# Fitting a helical minibinder to a LytTR domain

The surface covered by this binder was a stretch of strands and loops on a LytTR family DNA-binding domain-containing protein from Prevotellaceae. It offered exposed aromatic rings, with charged and polar side chains scattered around them. The binder, 64 residues long, lay across it with two helices.

Target sequence: MKQDELLDFGEDSRQSPYVARDGFFVKTDEKWEKVRYDEILWVRAFENGSVMFLTDERSLMVNHRLWRIEEMLQEHKNFVRINRSEIVNLDAVDGFEGNCYYIGKNPLYATGDYRQRMEGVFVKAKQQ

Starting binder: NDDDDDFEDDLREALDIVAERYAQLRDVRRRGGSRRQIEGAANNYNFARLSAIRLIERALRRRR

Structure prediction before any mutation:
Amino acid sequence: MKQDELLDFGEDSRQSPYVARDGFFVKTDEKWEKVRYDEILWVRAFENGSVMFLTDERSLMVNHRLWRIEEMLQEHKNFVRINRSEIVNLDAVDGFEGNCYYIGKNPLYATGDYRQRMEGVFVKAKQQ
Amino acid sequence: NDDDDDFEDDLREALDIVAERYAQLRDVRRRGGSRRQIEGAANNYNFARLSAIRLIERALRRRR
Repeated sequence: MKQDELLDFGEDSRQSPYVARDGFFVKTDEKWEKVRYDEILWVRAFENGSVMFLTDERSLMVNHRLWRIEEMLQEHKNFVRINRSEIVNLDAVDGFEGNCYYIGKNPLYATGDYRQRMEGVFVKAKQQ
Repeated sequence: NDDDDDFEDDLREALDIVAERYAQLRDVRRRGGSRRQIEGAANNYNFARLSAIRLIERALRRRR
């Protein structure tokens, strides 16, 4: 919700920003670029921004710190921050063991205060 | 200065991440992890180091 509740001329004529249902815009060095929730596999902090790893082996360097990306993803419960530097899409995890979660060939580790967010998160086949 | 505070905060966080990744690499080695797990943890550690180095390099370029 915004604090745009001014009833004078300028504030009430302003349209609220359109919120896309399938993604959001992120700033690169060149432009604002749309990323779709279903194309985000995982996100990693890098320098004063982040790298978003996407489907089809794409990656995108974005000018947003990881906590800002986490904020943009907070309504989508399949995205979980698992340590200081990484957010994973649970739908992209294709294996795990202990605190290690695999997205393709990348082993990603849930650590510190973030570890409990991943405990029991996946349905597993029954064992005998 | 807000710019100096931002750099100091960014560098501190980057170094904390380096420490986290080193600890994970050490733990994987101690428990006898697979080659894939060790190489992955090492790559994660190297990536964290690169991030911190790049922050420092950008700051040094700005001061010239």

Each round applied mutations to the best binder so far, called the baseline. All structures and outcomes here were computed from models of the interface, and none was measured.

## Polar contacts and aromatic patches on both helices

In round 1, the D10T and Q37H variant was predicted to bind less avidly than the baseline. On helix 1, D10 had rested against target N48 and formed a salt bridge with target R65, whereas threonine offered only a hydrogen bond to R65. On helix 2, H37 kept the hydrogen bond to target Y102 and added packing. Binder E13 switched from target R84 to R65 and R81, and binder D16 and E20 lost packing against R84, so a disturbed helix 1 may explain the decline.

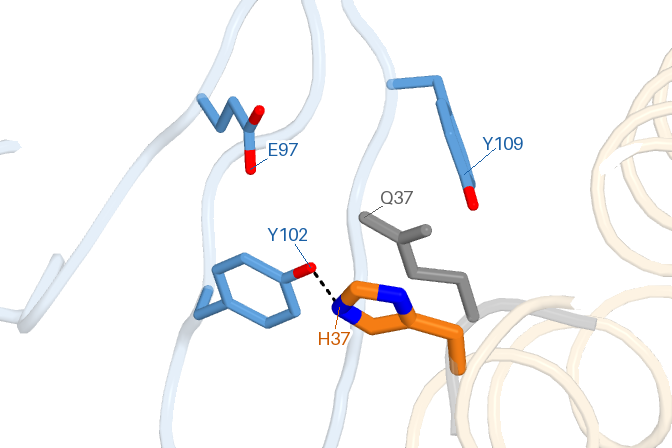
Q37H beside target E97, Y102 and Y109, with the old side chain in gray, the new one in orange and target residues in blue. In every panel, a dashed line is a polar contact in that particular model; a bond that most other predictions lack is treated as absent in the text.

Round 2 evaluated A41L and R54Y, and the computed verdict was strongly unfavorable. The small A41 had sat against target Y109, while R54 had formed a salt bridge with target E47. Leucine may have crowded the ring, and tyrosine could not supply the positive charge, but the variant had no reliable docked position in which to check either idea.

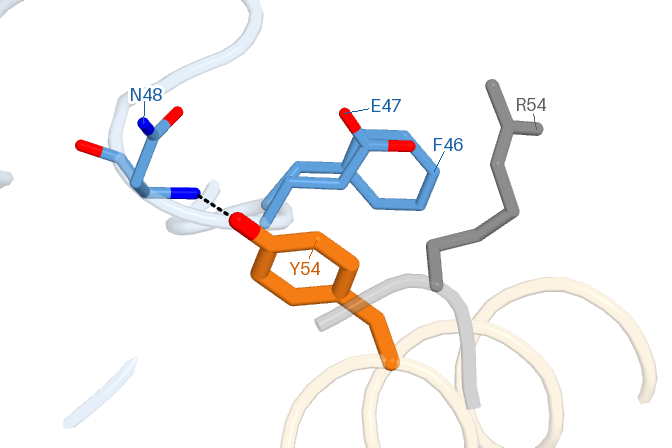
R54Y with target F46, E47 and N48.

For S51A and R58H in round 3, the predicted change in binding was a large decrease. S51 had touched target F46 and hydrogen-bonded to the backbone of target E47. R58 had paired with that glutamate's charge and hydrogen-bonded to target N48. Alanine lacks the hydroxyl, and histidine is shorter than arginine and mostly neutral, so both plausibly loosened the hold on this loop. The new placement was uncertain.

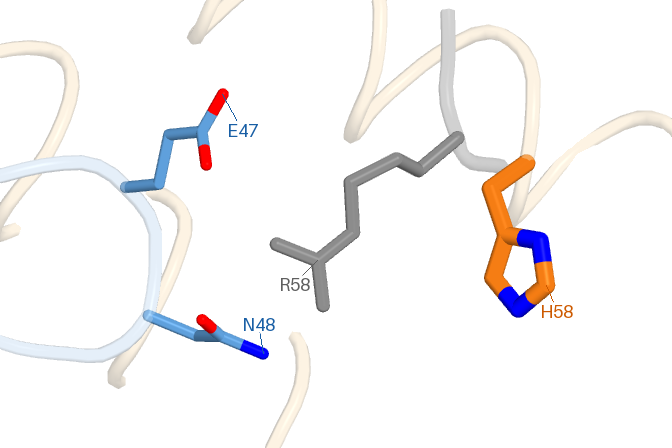
R58H next to target E47 and N48.

With E13D and S51A in place in round 4, predicted binding fell sharply, and no trustworthy complex emerged. E13 had formed a salt bridge with target R84, which aspartate, one carbon shorter, might struggle to reach. The serine hydroxyl that had bonded to the backbone of target E47 was also missing again.

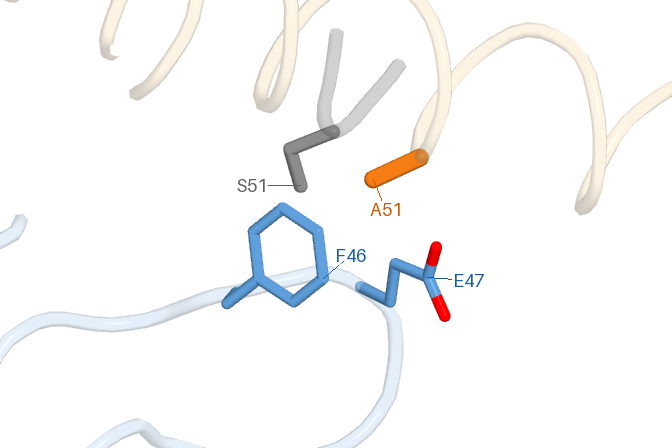
S51A alongside target F46 and E47.

Applied in round 5, D6W and Q24F were predicted to be highly detrimental to binding. D6 had only grazed target R65, while Q24 had leaned on target Y109. A phenylalanine can pack well beside a tyrosine, but both mutations added rigid bulk in place of polar groups. The model could not settle the binder's position, leaving the cause open.

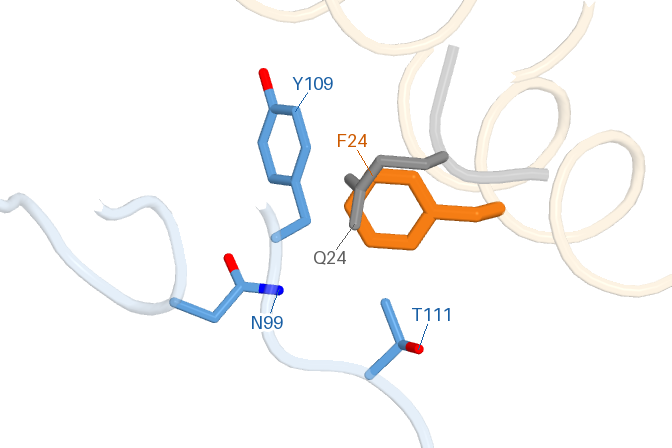
Q24F among target N99, Y109 and T111.

The Q37L and L55H variant of round 6 was expected to bind far less avidly than the baseline. Leucine has no side-chain group to replace the hydrogen bond from Q37 to target Y102. Farther along helix 2, histidine put a polar ring where L55 had lain against target E47. Neither new residue's contacts could be assigned reliably.

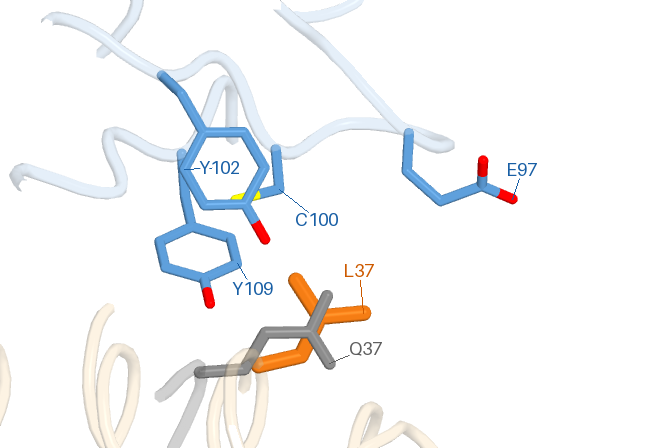
Q37L near target E97, C100, Y102 and Y109.

Round 7 tested R36K and S51A, and the prediction was very unfavorable. R36 had lain along target Y102 and hydrogen-bonded to the backbone of target G104. Lysine kept the charge but not arginine's flat tip. Every variant carrying S51A had now failed to dock convincingly, which cast suspicion on the loss of its bond to target E47, although that mutation was never tried alone.

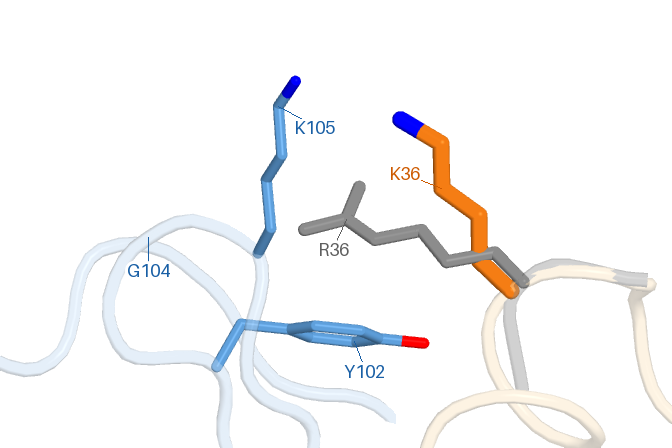
R36K with target Y102, G104 and K105, the variant superimposed on the earlier design's pose.

For D10R and E13W in round 8, the computed effect was a steep drop in binding. Binder D10 and E13 had formed salt bridges with target R65 and R84, respectively. One charge was now reversed and the other replaced by a large neutral ring. No dependable arrangement was found, but a poorer charge match with the target's arginines was a reasonable explanation.

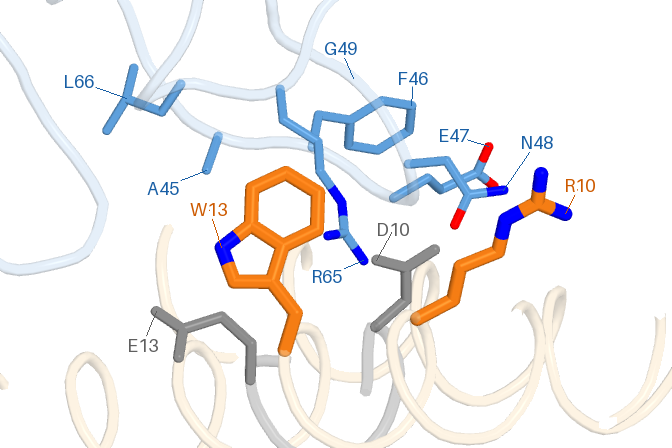
E13W and D10R with target residues including F46, E47, N48 and R65.

With E20R and R31V in round 9, modelled binding fell a long way, and the binder's position became uncertain. E20 had nestled against target R84 and hydrogen-bonded to target T111, so an arginine there risked repulsion from R84. R31 had made only glancing contact with target N99 and Y109, though valine, a poor helix former, could have carried its own cost.

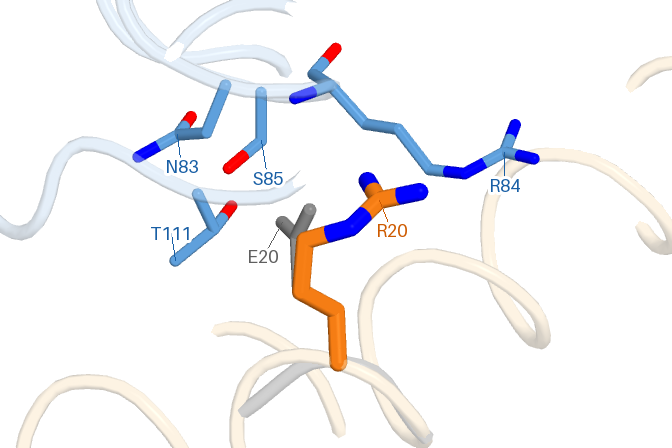
E20R with target N83, R84, S85 and T111, the variant overlaid on the earlier design's pose.

In round 10, Q37F and F47L were predicted to harm binding severely. Phenylalanine could not reproduce the hydrogen bond from Q37 to target Y102. Leucine removed the ring that F47 had pressed against target R44 and F46, both good partners for an aromatic face. No credible complex was obtained, and the starting design remained the baseline.

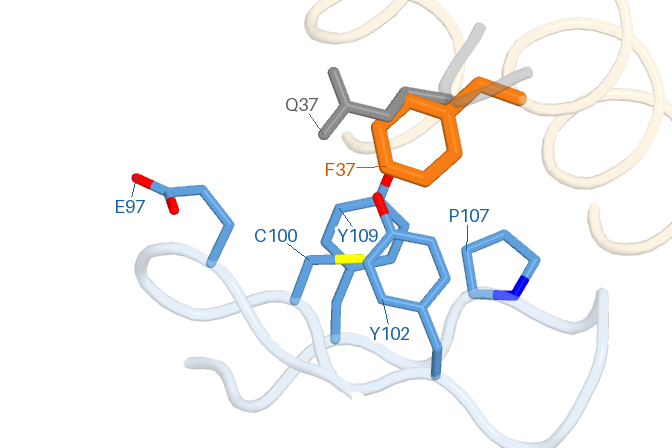
Q37F beside target E97, C100, Y102, P107 and Y109.

## The rim at target Y102 and the strand at target F46

The Y22L and R36I variant of round 11 was predicted to bind more avidly, and it became the baseline. Position 22 had no consistent target contact before or after. I36 gave up arginine's packing on target Y102 and its bond to the backbone of target G104, and merely brushed target Y102 and P107. These contacts did not explain the gain, and neither mutation could be credited alone.

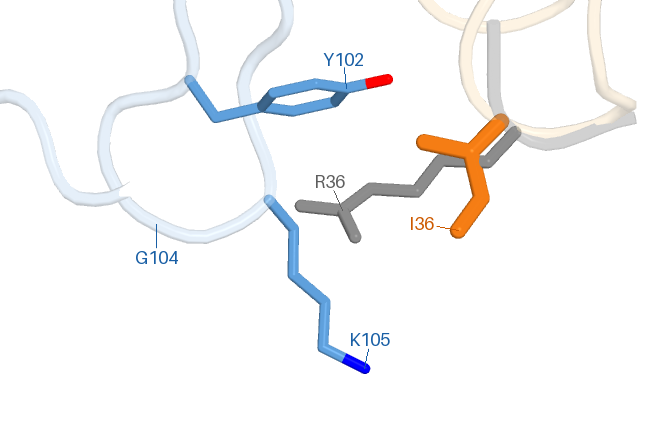
R36I next to target Y102, G104 and K105.

Round 12 assessed D10H and F47W on this new baseline, and the computed call was unfavorable. W47 kept the packing against target R44 and F46 and also reached target F53. H10 touched target N48 and R65 but lost the salt bridge, while binder D9 formed one with R65. Binder R21 gained a hydrogen bond to target N83 and no longer lay close to R44. The lost charge at position 10 or the larger ring may have outweighed these additions.

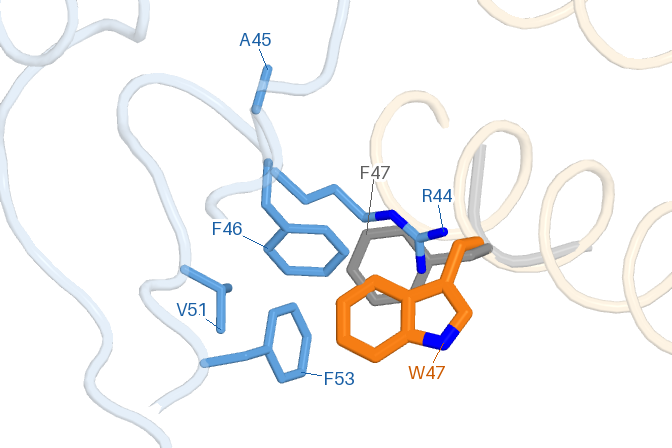
F47W among target R44, A45, F46, V51 and F53.

## Around the loop at target R84 and S85

For E20F and R58V in round 13, the predicted change was a large loss of binding. In this baseline, E20 lay against target N83 and R84 and hydrogen-bonded to the R84 backbone and target T111. R58 still held target E47 and N48. Nonpolar side chains could replace none of those polar bonds, perhaps explaining why no clear binding position emerged.

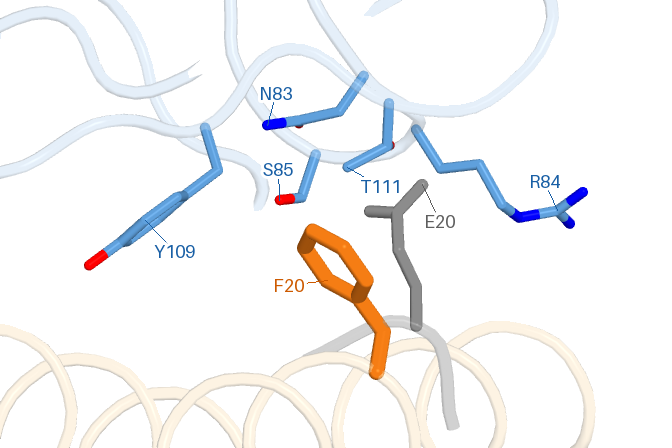
E20F near target N83, R84, S85, Y109 and T111.

With E20L and R31V in round 14, expected binding dropped steeply, again without a reliable complex. R31 had by now formed a hydrogen bond to target N99, despite sitting near the like charge of target R115. Valine removed both the charge and the bonding group, while leucine lacked the carboxylate of E20. Arginine, phenylalanine and leucine had all fared badly at position 20, suggesting a need for glutamate, though each came with another mutation.

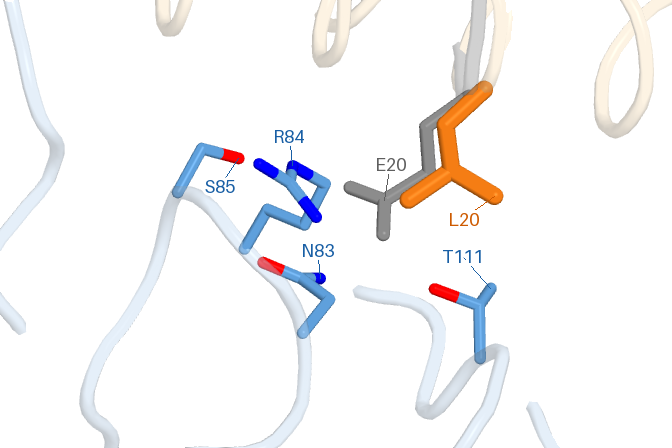
E20L with target N83, R84, S85 and T111, the variant placed onto the earlier design's pose.

Applied in round 15, R21T and A41M were predicted to weaken binding. R21 had hydrogen-bonded to target S85 and formed a salt bridge with target E86, albeit close to the positive target R44. The short threonine made no lasting contact. M41 still packed against target Y109, but a backbone hydrogen bond between binder Q37 and that tyrosine disappeared. Either loss could have contributed.

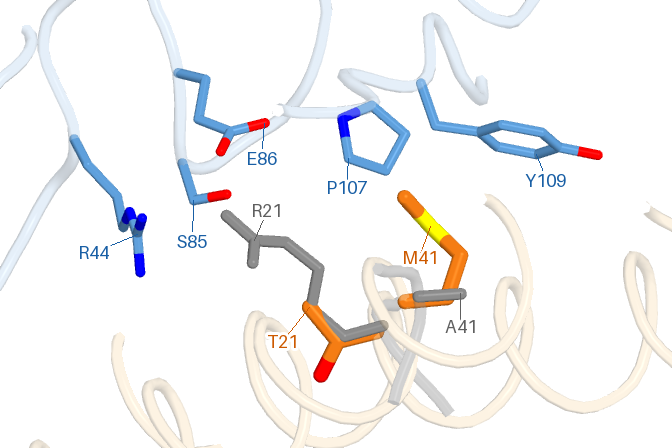
R21T and A41M with target R44, S85, E86, P107 and Y109.

## Between target R44, E86 and P107

The D27E and N44H variant of round 16 was expected to bind more tightly than the baseline, and both mutations were carried forward. D27 had lacked a steady partner, while E27 just reached target R115. H44 kept asparagine's hydrogen bond to the backbone of target P107, lost the one to target R44 and added packing on target L108. Binder I17 also settled against target R84, and binder I36 against P107, suggesting a snugger fit for both helices.

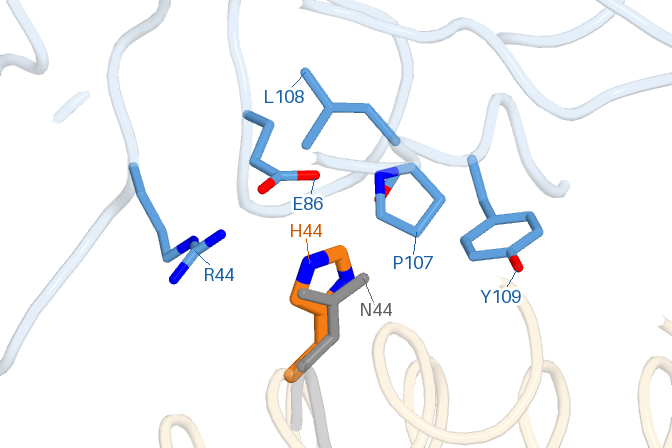
N44H among target R44, E86, P107, L108 and Y109.

Round 17 examined G40F and H44D, and the modelled result was strongly unfavorable. G40 had skimmed target P107, possibly leaving too little room for a phenyl ring. Aspartate, unlike H44, could not donate a side-chain hydrogen bond to the P107 backbone, and it would bring negative charge near target E86. Both explanations remained tentative because the variant could not be placed with confidence.

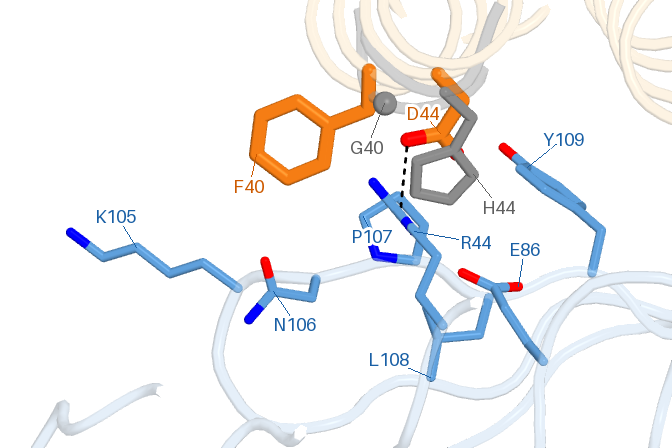
H44D and G40F with target residues including R44, E86, P107, L108 and Y109.

For A14N and R21K in round 18, the predicted change in binding was an increase, and both were kept. Where A14 had made no regular contact, N14 hydrogen-bonded to the backbone of target E47. K21 preserved arginine's bonds to target S85 and E86, added a hydrogen bond to target N83 and avoided the close approach to target R44. Binder H44 exchanged its packing on target L108 for a hydrogen bond to E86. Better polar pairing probably helped, though each mutation's share was unknown.

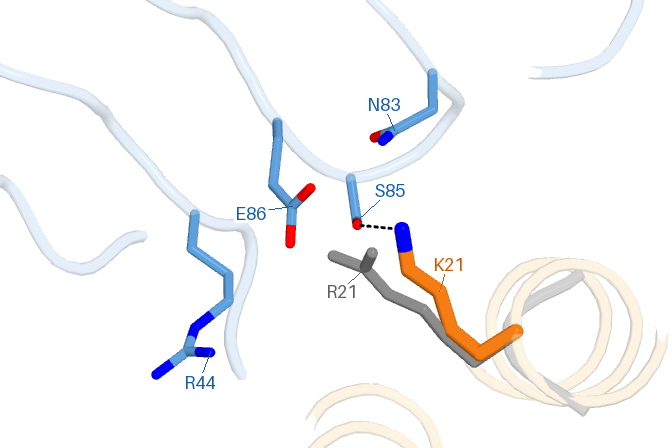
R21K beside target R44, N83, S85 and E86.

## The interface as a whole

The best design carried A14N, R21K, Y22L, D27E, R36I and N44H. It was predicted to bind far better than the start, with a confidently modelled interface.

Final binder: NDDDDDFEDDLRENLDIVAEKLAQLREVRRRGGSRIQIEGAANHYNFARLSAIRLIERALRRRR

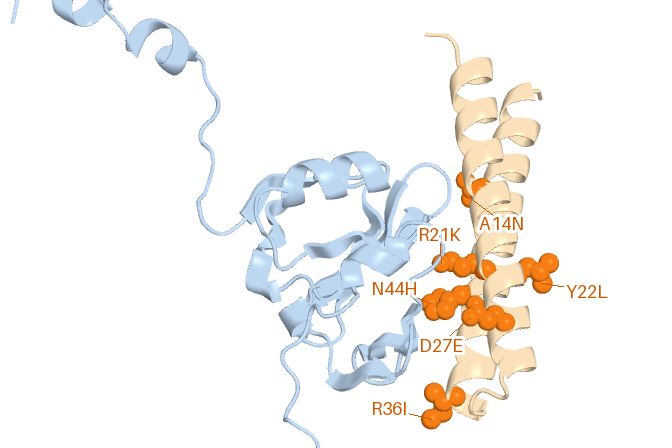
The whole final complex, with the target in pale blue, the binder in pale orange and side chains that differ from the start as orange spheres.

On helix 1, the predictions favored acidic side chains facing the target's arginines: binder D10 at target R65, and binder E13, D16 and E20 around target R84, with E20 also bonding to target T111. They favored a long, positive side chain at position 21 to reach target E86, with lysine doing best when accompanied by N14.

Hydrophobic contact centered on the target's rings. Binder Q24, V28, the small A41 and H44 gathered around target Y109, while binder F47, L50 and S51 covered target F46. Along helix 2, the preferred designs kept hydrogen-bonding side chains at position 37 for target Y102, at 44 for the target P107 backbone and at 51 for the target E47 backbone, with binder R54 and R58 meeting the charge of E47.

Because mutations came in pairs, these preferences were inferences. Taken together, the predictions argued against removing those acids from helix 1, stripping the polar groups that held the target's E47 loop, or adding large nonpolar side chains at binder positions 20, 24, 37, 40 and 41.